# Nanobody mutations against a tRNA-binding domain-containing protein

Target, a tRNA-binding domain-containing protein: MEHVNPEPATIDAFMSFDIRVGKITKAEKNEKAIKPAYKLYIDFGSDIGEKQSSAQICQNYTEEQLVGKQILAVVNFPPRRVAGFKSEVLVLAAVCGDQGTVLIQPERDVNLGTRML

Starting nanobody, numbered sequentially like the target: QVQLQESGGGLEQAGDSLRLSCAASGLEDDDIGWGWFRQAPGKEREFVAYIFVVIGFTYYTNSVKGRFTISRDNAKNTVYLQMNSLKPEDTAVYYCARSDAFGIPWREDFFDYWGQGTQVTVSS

Predicted starting complex, target first:
């Protein structure tokens, strides 16, 4: 399959994505999803609050492994309903073939709601 | 039952334009992304174009950049591929695909639904 070679990006486009550190407080499988997915509940700190996300990461993670993990997510997209679940943020992941989908975390724990630049 | 149906394929001359449509039915979830793939005789199916509906980002394989445009009509749950400046190497069966999650647009396994395909033939 041919890969896409994107045009050069701009700093304005990059800055338009509001990417924040959050912590998964609850994860449960979405029984309505056609592909295996988790319903994630993520705390982004007092200013942003709790947000929900649907994530297809069941290959690499159990619910117990997910709770307590810090993650990065885009928080300023319009919400979408996915298999009956309101998905409010896009959780960032490294997507590779044999390794599946692997979450991206801060290198060490930071305050919730910290903006990535 | 989710179904995707492509239409608008046909026989064209090099340099002409053609617009493909993909109509979806039976869908209840909000869409996340749509793609077009194509398969030429004797070749593997390849990525052509993708639209991430949430913010309107589009991605294209290099061989079609500047000539093809993917678009979406939210009101009609329909996705289009406008193909301008057609070349004989664009000859293929074109498939519409839909994803209910964000993923890598050139990987077929991230798409949840596929159409049956529509033939596009471009003569020199």

All structures and binding effects here are computed, and none has been tested experimentally.

## Round 1: F102Y

Is the F102Y variant a better or worse binder than the starting design?

Prediction: Neither; it is about the same.

In the binder's CDR3, F102 packs against target L90. Tyrosine keeps that contact and also reaches target F77, with no evident benefit. The starting design remains the current lead.

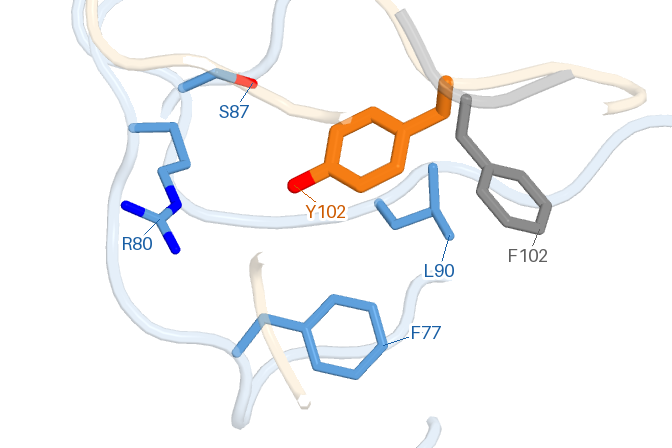
F102Y near target F77, R80, S87 and L90, with the old side chain gray, the new one orange and target residues blue. Only one of the repeated predictions is pictured each time, with dashes for its possible hydrogen bonds; a bond that most other predictions lack is treated as absent in the text.

## Round 2: P105V+D109E

Does P105V+D109E reduce affinity for the target?

Prediction: No, affinity seems to increase.

Both mutations lie in CDR3. P105 has no stable contact, while valine grazes target V95. D109's backbone hydrogen bond to target K35 gives way to a light touch from glutamate. Binder F52 and F102 gain packing against target L90 and R80 respectively, although other contacts disappear. The loop may settle differently, but neither mutation can be credited alone. Both are kept.

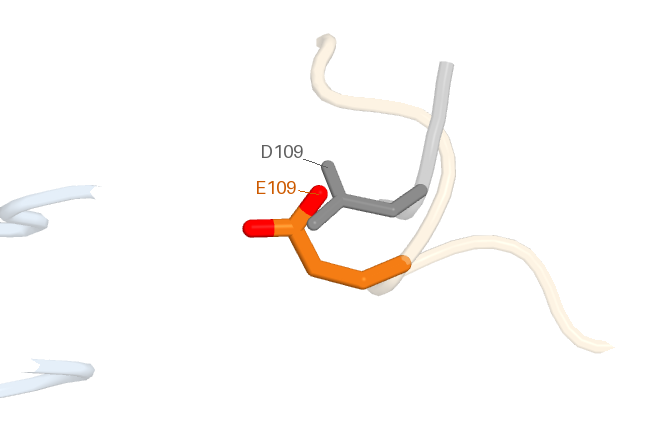
D109E, with no target residue close enough to draw.

## Round 3: D112A

Does D112A raise, lower or preserve binding?

Prediction: It raises binding.

Aspartate and alanine at this CDR3 position both rest against target I34. Removing a charge beside that hydrophobic side chain plausibly helps. Binder D29 and D100 also gain hydrogen bonds to the backbone of target G84 and I34 respectively. D112A joins the current lead.

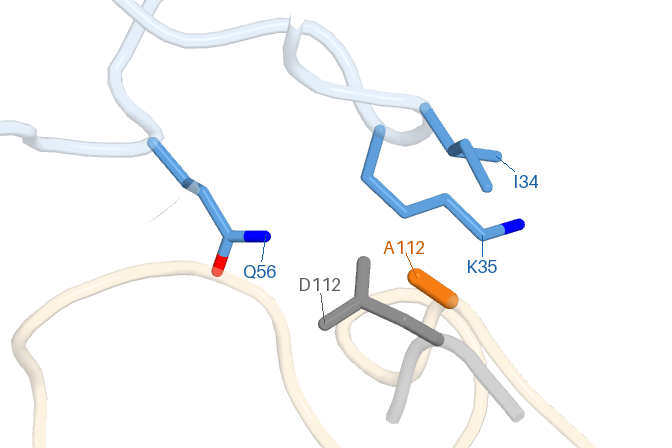
D112A beside target I34, K35 and Q56.

## Round 4: D30S+A101V

Is D30S+A101V likely to hurt the interaction?

Prediction: Yes, it likely hurts a great deal.

In CDR1, D30 lies against target R80 and R81 and hydrogen-bonds to R81's backbone. In CDR3, A101 meets target Q56. The variant has no reliable modeled placement. Losing an acid beside arginines, or crowding Q56 with valine, could be responsible. The current lead stays.

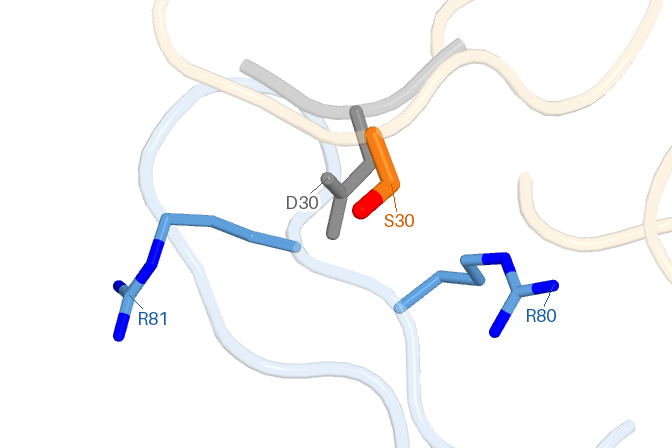
D30S near target R80 and R81.

## Round 5: G56D+F102Y

Is G56D+F102Y a better, worse or equivalent binder?

Prediction: A better binder.

Binder position 56, in CDR2, makes no lasting contact as either residue. Y102 keeps phenylalanine's backbone bond to target S54 and its packing against R80, S87, V89 and L90. It loses F77 but hydrogen-bonds to the backbone of P78, presumably through its hydroxyl. Since F102Y alone was neutral in round 1, the gain may depend on the intervening mutations or on G56D. Both are carried forward.

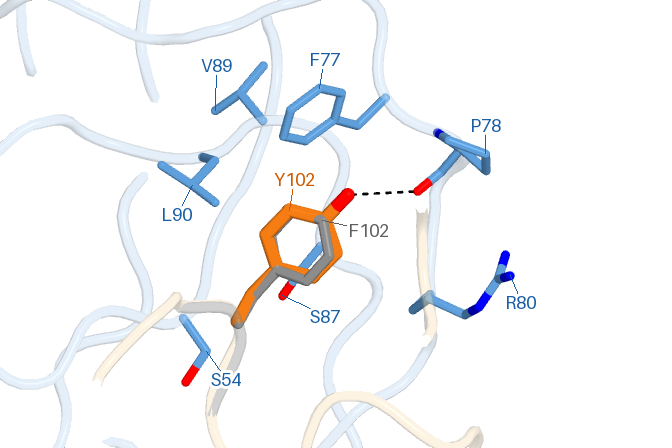
F102Y among target S54, F77, P78, R80, S87, V89 and L90.

## Round 6: D29N+E109G

Would D29N+E109G bind better or worse than the current lead?

Prediction: Far worse.

D29, in CDR1, packs along target R81, V82 and A83 and hydrogen-bonds to the backbone of A83 and G84. Binder E109 only brushes target K35. With both acids removed, the model cannot place the binder confidently. Lost charge or a floppier CDR3 might contribute. The pair is dropped.

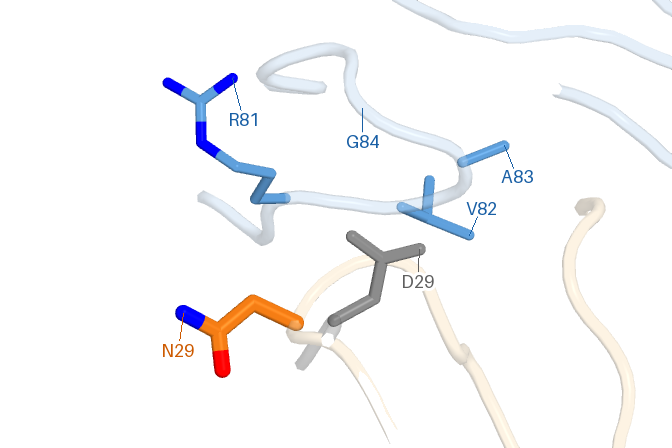
D29N laid onto the earlier design's pose, near target R81, V82, A83 and G84.

## Round 7: D29Q

Does D29Q weaken binding?

Prediction: Yes, affinity seems to fall sharply.

This mutation alone leaves no dependable binding arrangement. Aspartate's short, charged side chain probably suits the backbone of target A83 and G84 better than a neutral amide does, which would also fit round 6. D29 stays.

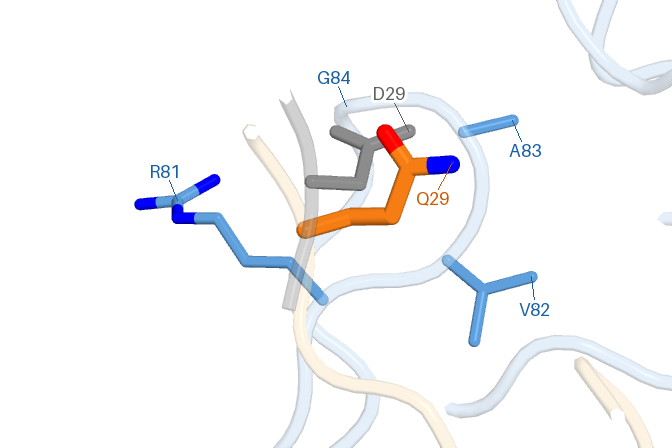
D29Q near target R81, V82, A83 and G84.

## Round 8: Y59N+E109Q+F111Y

Does Y59N+E109Q+F111Y raise, lower or preserve binding?

Prediction: It lowers binding greatly.

Y59, in CDR2, grazes target V4, while E109 and F111, in CDR3, lightly touch target K35. The variant's placement is uncertain, and such faint contacts do not explain so large a loss. None of the mutations is kept.

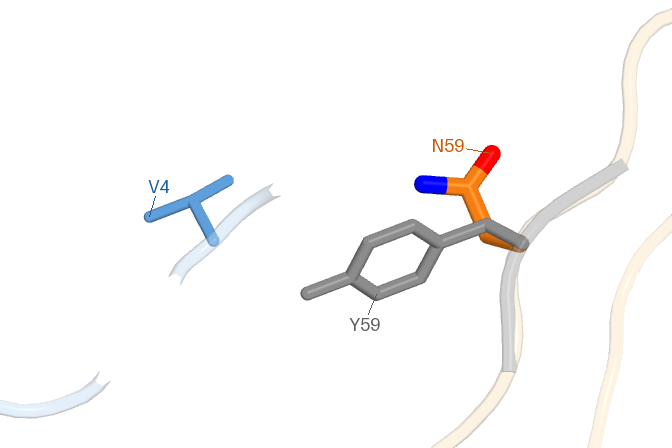
Y59N laid onto the earlier design's pose, near target V4.

## Round 9: F52Y+Y102R+Y113H

Could F52Y+Y102R+Y113H harm the interaction?

Prediction: Yes, probably severely.

F52, in CDR2, packs against target F77 and L90, and Y113, in CDR3, against target I34. Binder Y102 fills the site beside target R80. No convincing complex emerges. All three replacements add polarity at packing surfaces, and arginine might repel R80, but their effects cannot be separated. The current lead is unchanged.

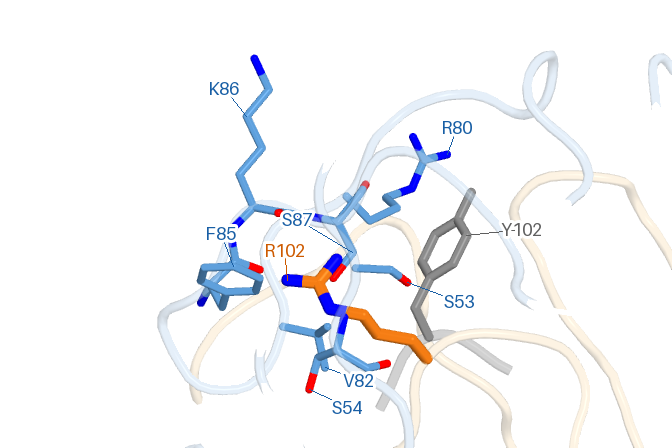
Y102R laid onto the earlier design's pose, near target S53, S54, R80, V82 and S87.

## Round 10: D30P+F52A+D100T

How does D30P+F52A+D100T compare: better, worse or equivalent?

Prediction: A much worse binder.

Proline removes the backbone NH of binder D30, which bonds with target R81. Alanine removes the ring that meets target F77 and L90. Threonine replaces CDR3's D100, which bonds to target I34's backbone. Any of these could explain why no reliable complex forms in the model. All are discarded.

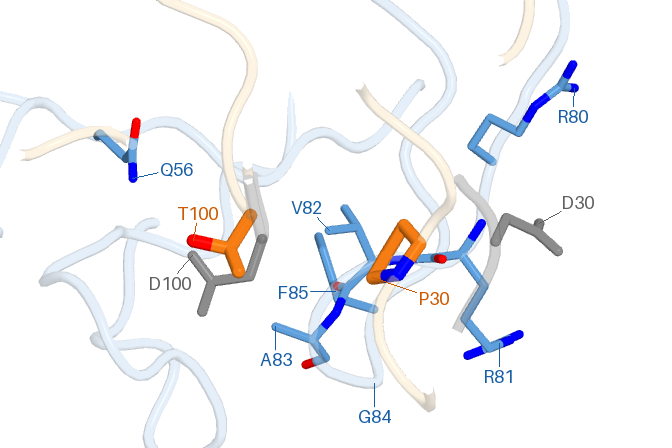
D30P and D100T laid onto the earlier design's pose, near target Q56, R80, R81 and V82.

## Round 11: V105I+R107L+E109S

Would V105I+R107L+E109S improve on the current lead?

Prediction: No, binding drops steeply.

These CDR3 residues touch the target only lightly: V105 at Q56 and V95, R107 at V95 and G97, and E109 at K35. The variant cannot be positioned with confidence. The contacts offer little explanation, though loop shape may matter. The current lead stands.

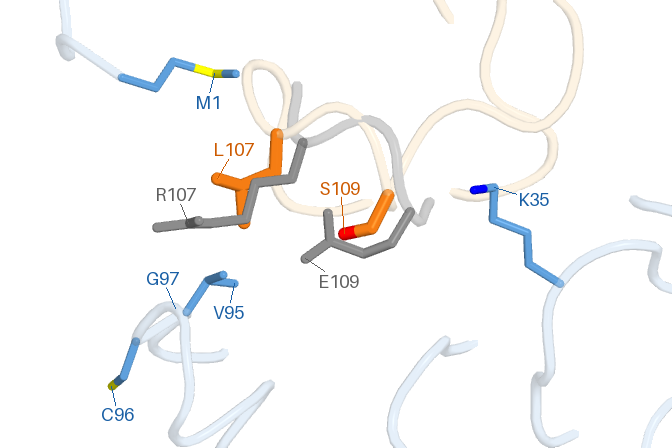
R107L and E109S near target M1, K35, V95, C96 and G97.

## Round 12: Y59F+G103N+I104L

Does Y59F+G103N+I104L cost affinity?

Prediction: No, affinity seems to rise.

Binder position 59 trades a light touch on target V4 for packing against H3. In CDR3, G103 only skims target L90, whereas asparagine hydrogen-bonds to target Q56. Leucine at 104 preserves isoleucine's packing against L90. Binder D31 also gains a salt bridge with target R80. The new polar contacts may help, though this round cannot apportion credit. All three mutations enter the current lead.

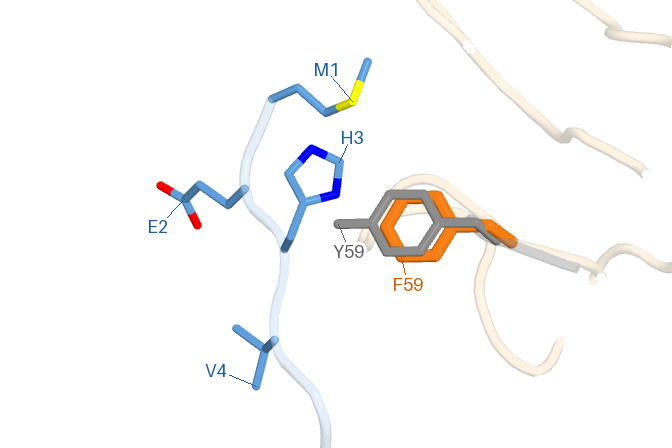
Y59F near target M1, E2, H3 and V4.

## Round 13: Y102H+F110W

Does Y102H+F110W strengthen, weaken or preserve binding?

Prediction: It weakens binding greatly.

Histidine at binder 102 bonds to and packs against target S87, but loses tyrosine's contacts with S54, P78, R80, V89 and L90. Also in CDR3, tryptophan retains F110's packing on target V95 but loses its packing and backbone bond with Q56. Either ring may fit poorly, and binder D31's salt bridge disappears too. Neither mutation is kept.

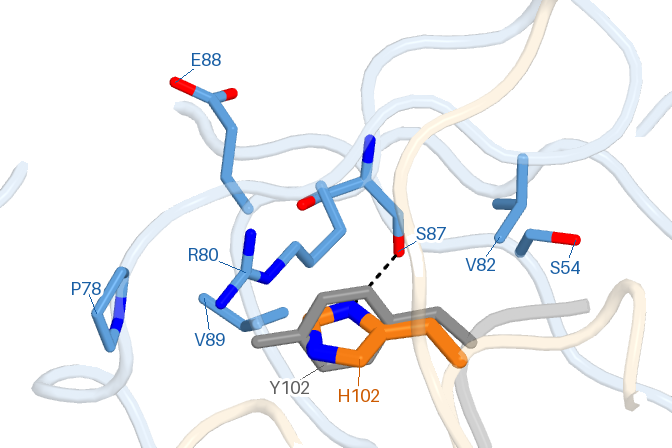
Y102H near target S54, P78, R80, S87 and V89.

## Round 14: N103G

Is N103G likely to damage the interaction?

Prediction: Yes, substantially.

Restoring glycine exchanges the hydrogen bond to target Q56 for a faint touch on L90. Binder Y102 and E109 lose their backbone bonds to target S54 and K35, and binder V105 leaves target V95. This isolated reversal suggests that asparagine steadies CDR3 in the current lead. N103 stays.

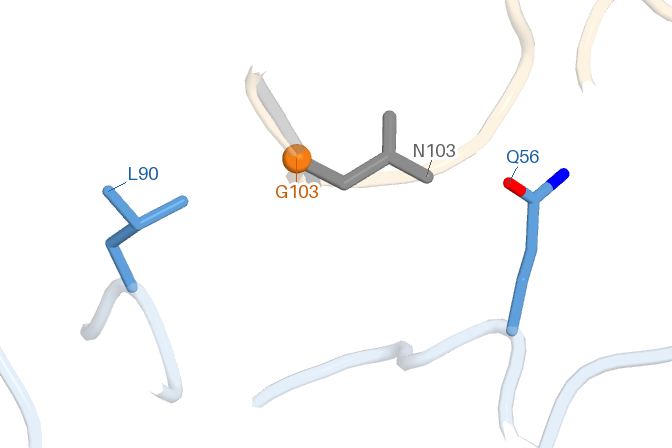
N103G near target Q56 and L90.

## Round 15: F52M+V54Y+F110N

Is F52M+V54Y+F110N better, worse or equivalent?

Prediction: Far worse.

In CDR2, F52 meets target F77, and V54 nestles against target F77, P78 and R80. Binder F110 covers target Q56 and V95. The variant finds no trustworthy placement, perhaps because two rings are lost or because tyrosine crowds valine's site. The mutations are dropped.

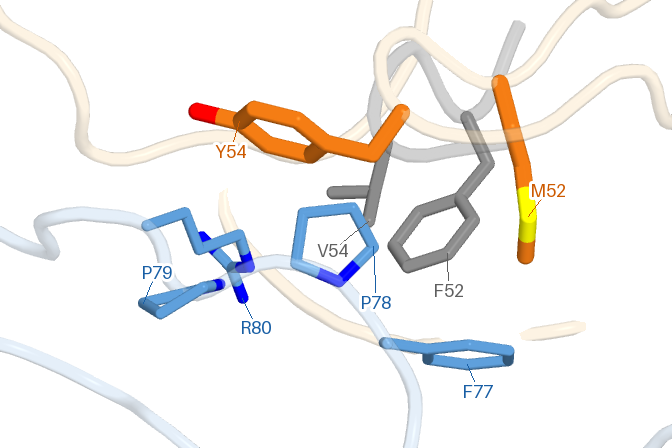
V54Y and F52M near target F77, P78, P79 and R80.

## Round 16: W34Y

Would W34Y bind better or worse than the current lead?

Prediction: Neither; binding is about the same.

This CDR1 position makes no consistent target contact with either ring. Binder D31 loses its salt bridge to target R80, but framework R72 also moves away from that like charge, so the shifts may offset each other. W34 is retained.

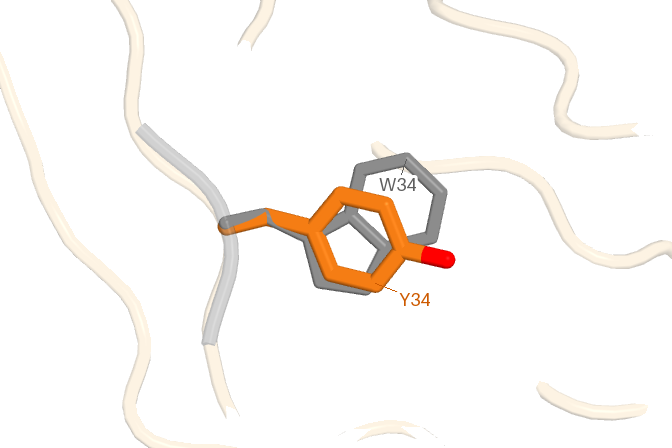
W34Y, with no target residue close enough to draw.

## Round 17: F59L+F111H

Does F59L+F111H reduce affinity?

Prediction: Yes, affinity seems to decrease sharply.

Binder F59 packs against target H3, and F111 grazes target K35. The model gives no secure position for the variant. As in round 8, the ring at 59 is lost while 111 becomes more polar, so either could matter. Neither mutation is adopted.

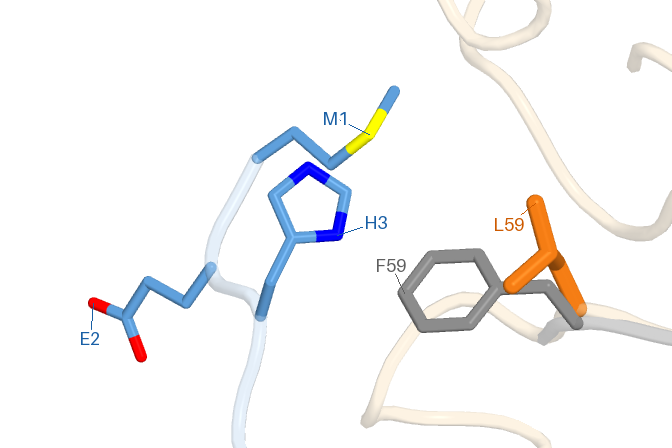
F59L laid onto the earlier design's pose, near target M1, E2 and H3.

## The resulting design

The overall best is the round 12 design, carrying G56D+Y59F+F102Y+G103N+I104L+P105V+D109E+D112A. It is predicted to bind far better than the start, with moderate confidence in the modeled interface.

Final sequence: QVQLQESGGGLEQAGDSLRLSCAASGLEDDDIGWGWFRQAPGKEREFVAYIFVVIDFTFYTNSVKGRFTISRDNAKNTVYLQMNSLKPEDTAVYYCARSDAYNLVWREEFFAYWGQGTQVTVSS

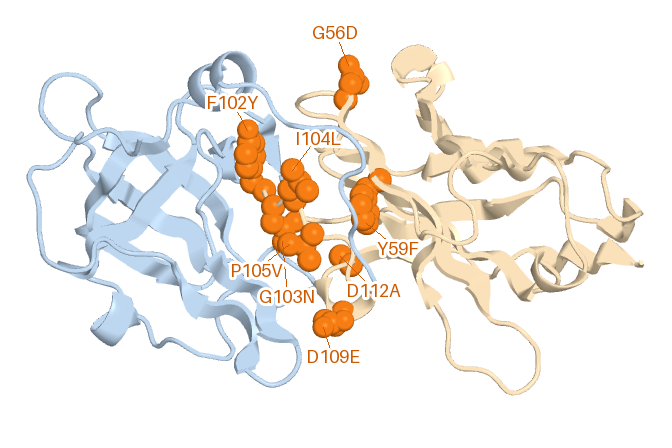
The final complex, with the target pale blue, the binder pale orange and side chains that differ from the start as orange spheres.

## What this target wants

The predictions favor an acidic CDR1 along target R80 to G84. Binder D29 has direct support from a single mutation, while D30 and D31 add contacts with target R81 and R80. In CDR2, they favor hydrophobic F52, V54 and I55 against target F77, and a ring at 59 near target H3.

In CDR3, the models favor Y102 in the site lined by target R80, S87, V89 and L90, and N103 hydrogen-bonded to target Q56. Nonpolar binder residues complete the fit: L104 on target L90, V105 and F110 on V95, and small, uncharged A112 on I34.

The clearest changes to avoid are D29Q and, in this design, N103G. The predictions also disfavor replacing F52, Y102 or F110, or removing the acid at 30 or 109, though that evidence comes only from combined mutations.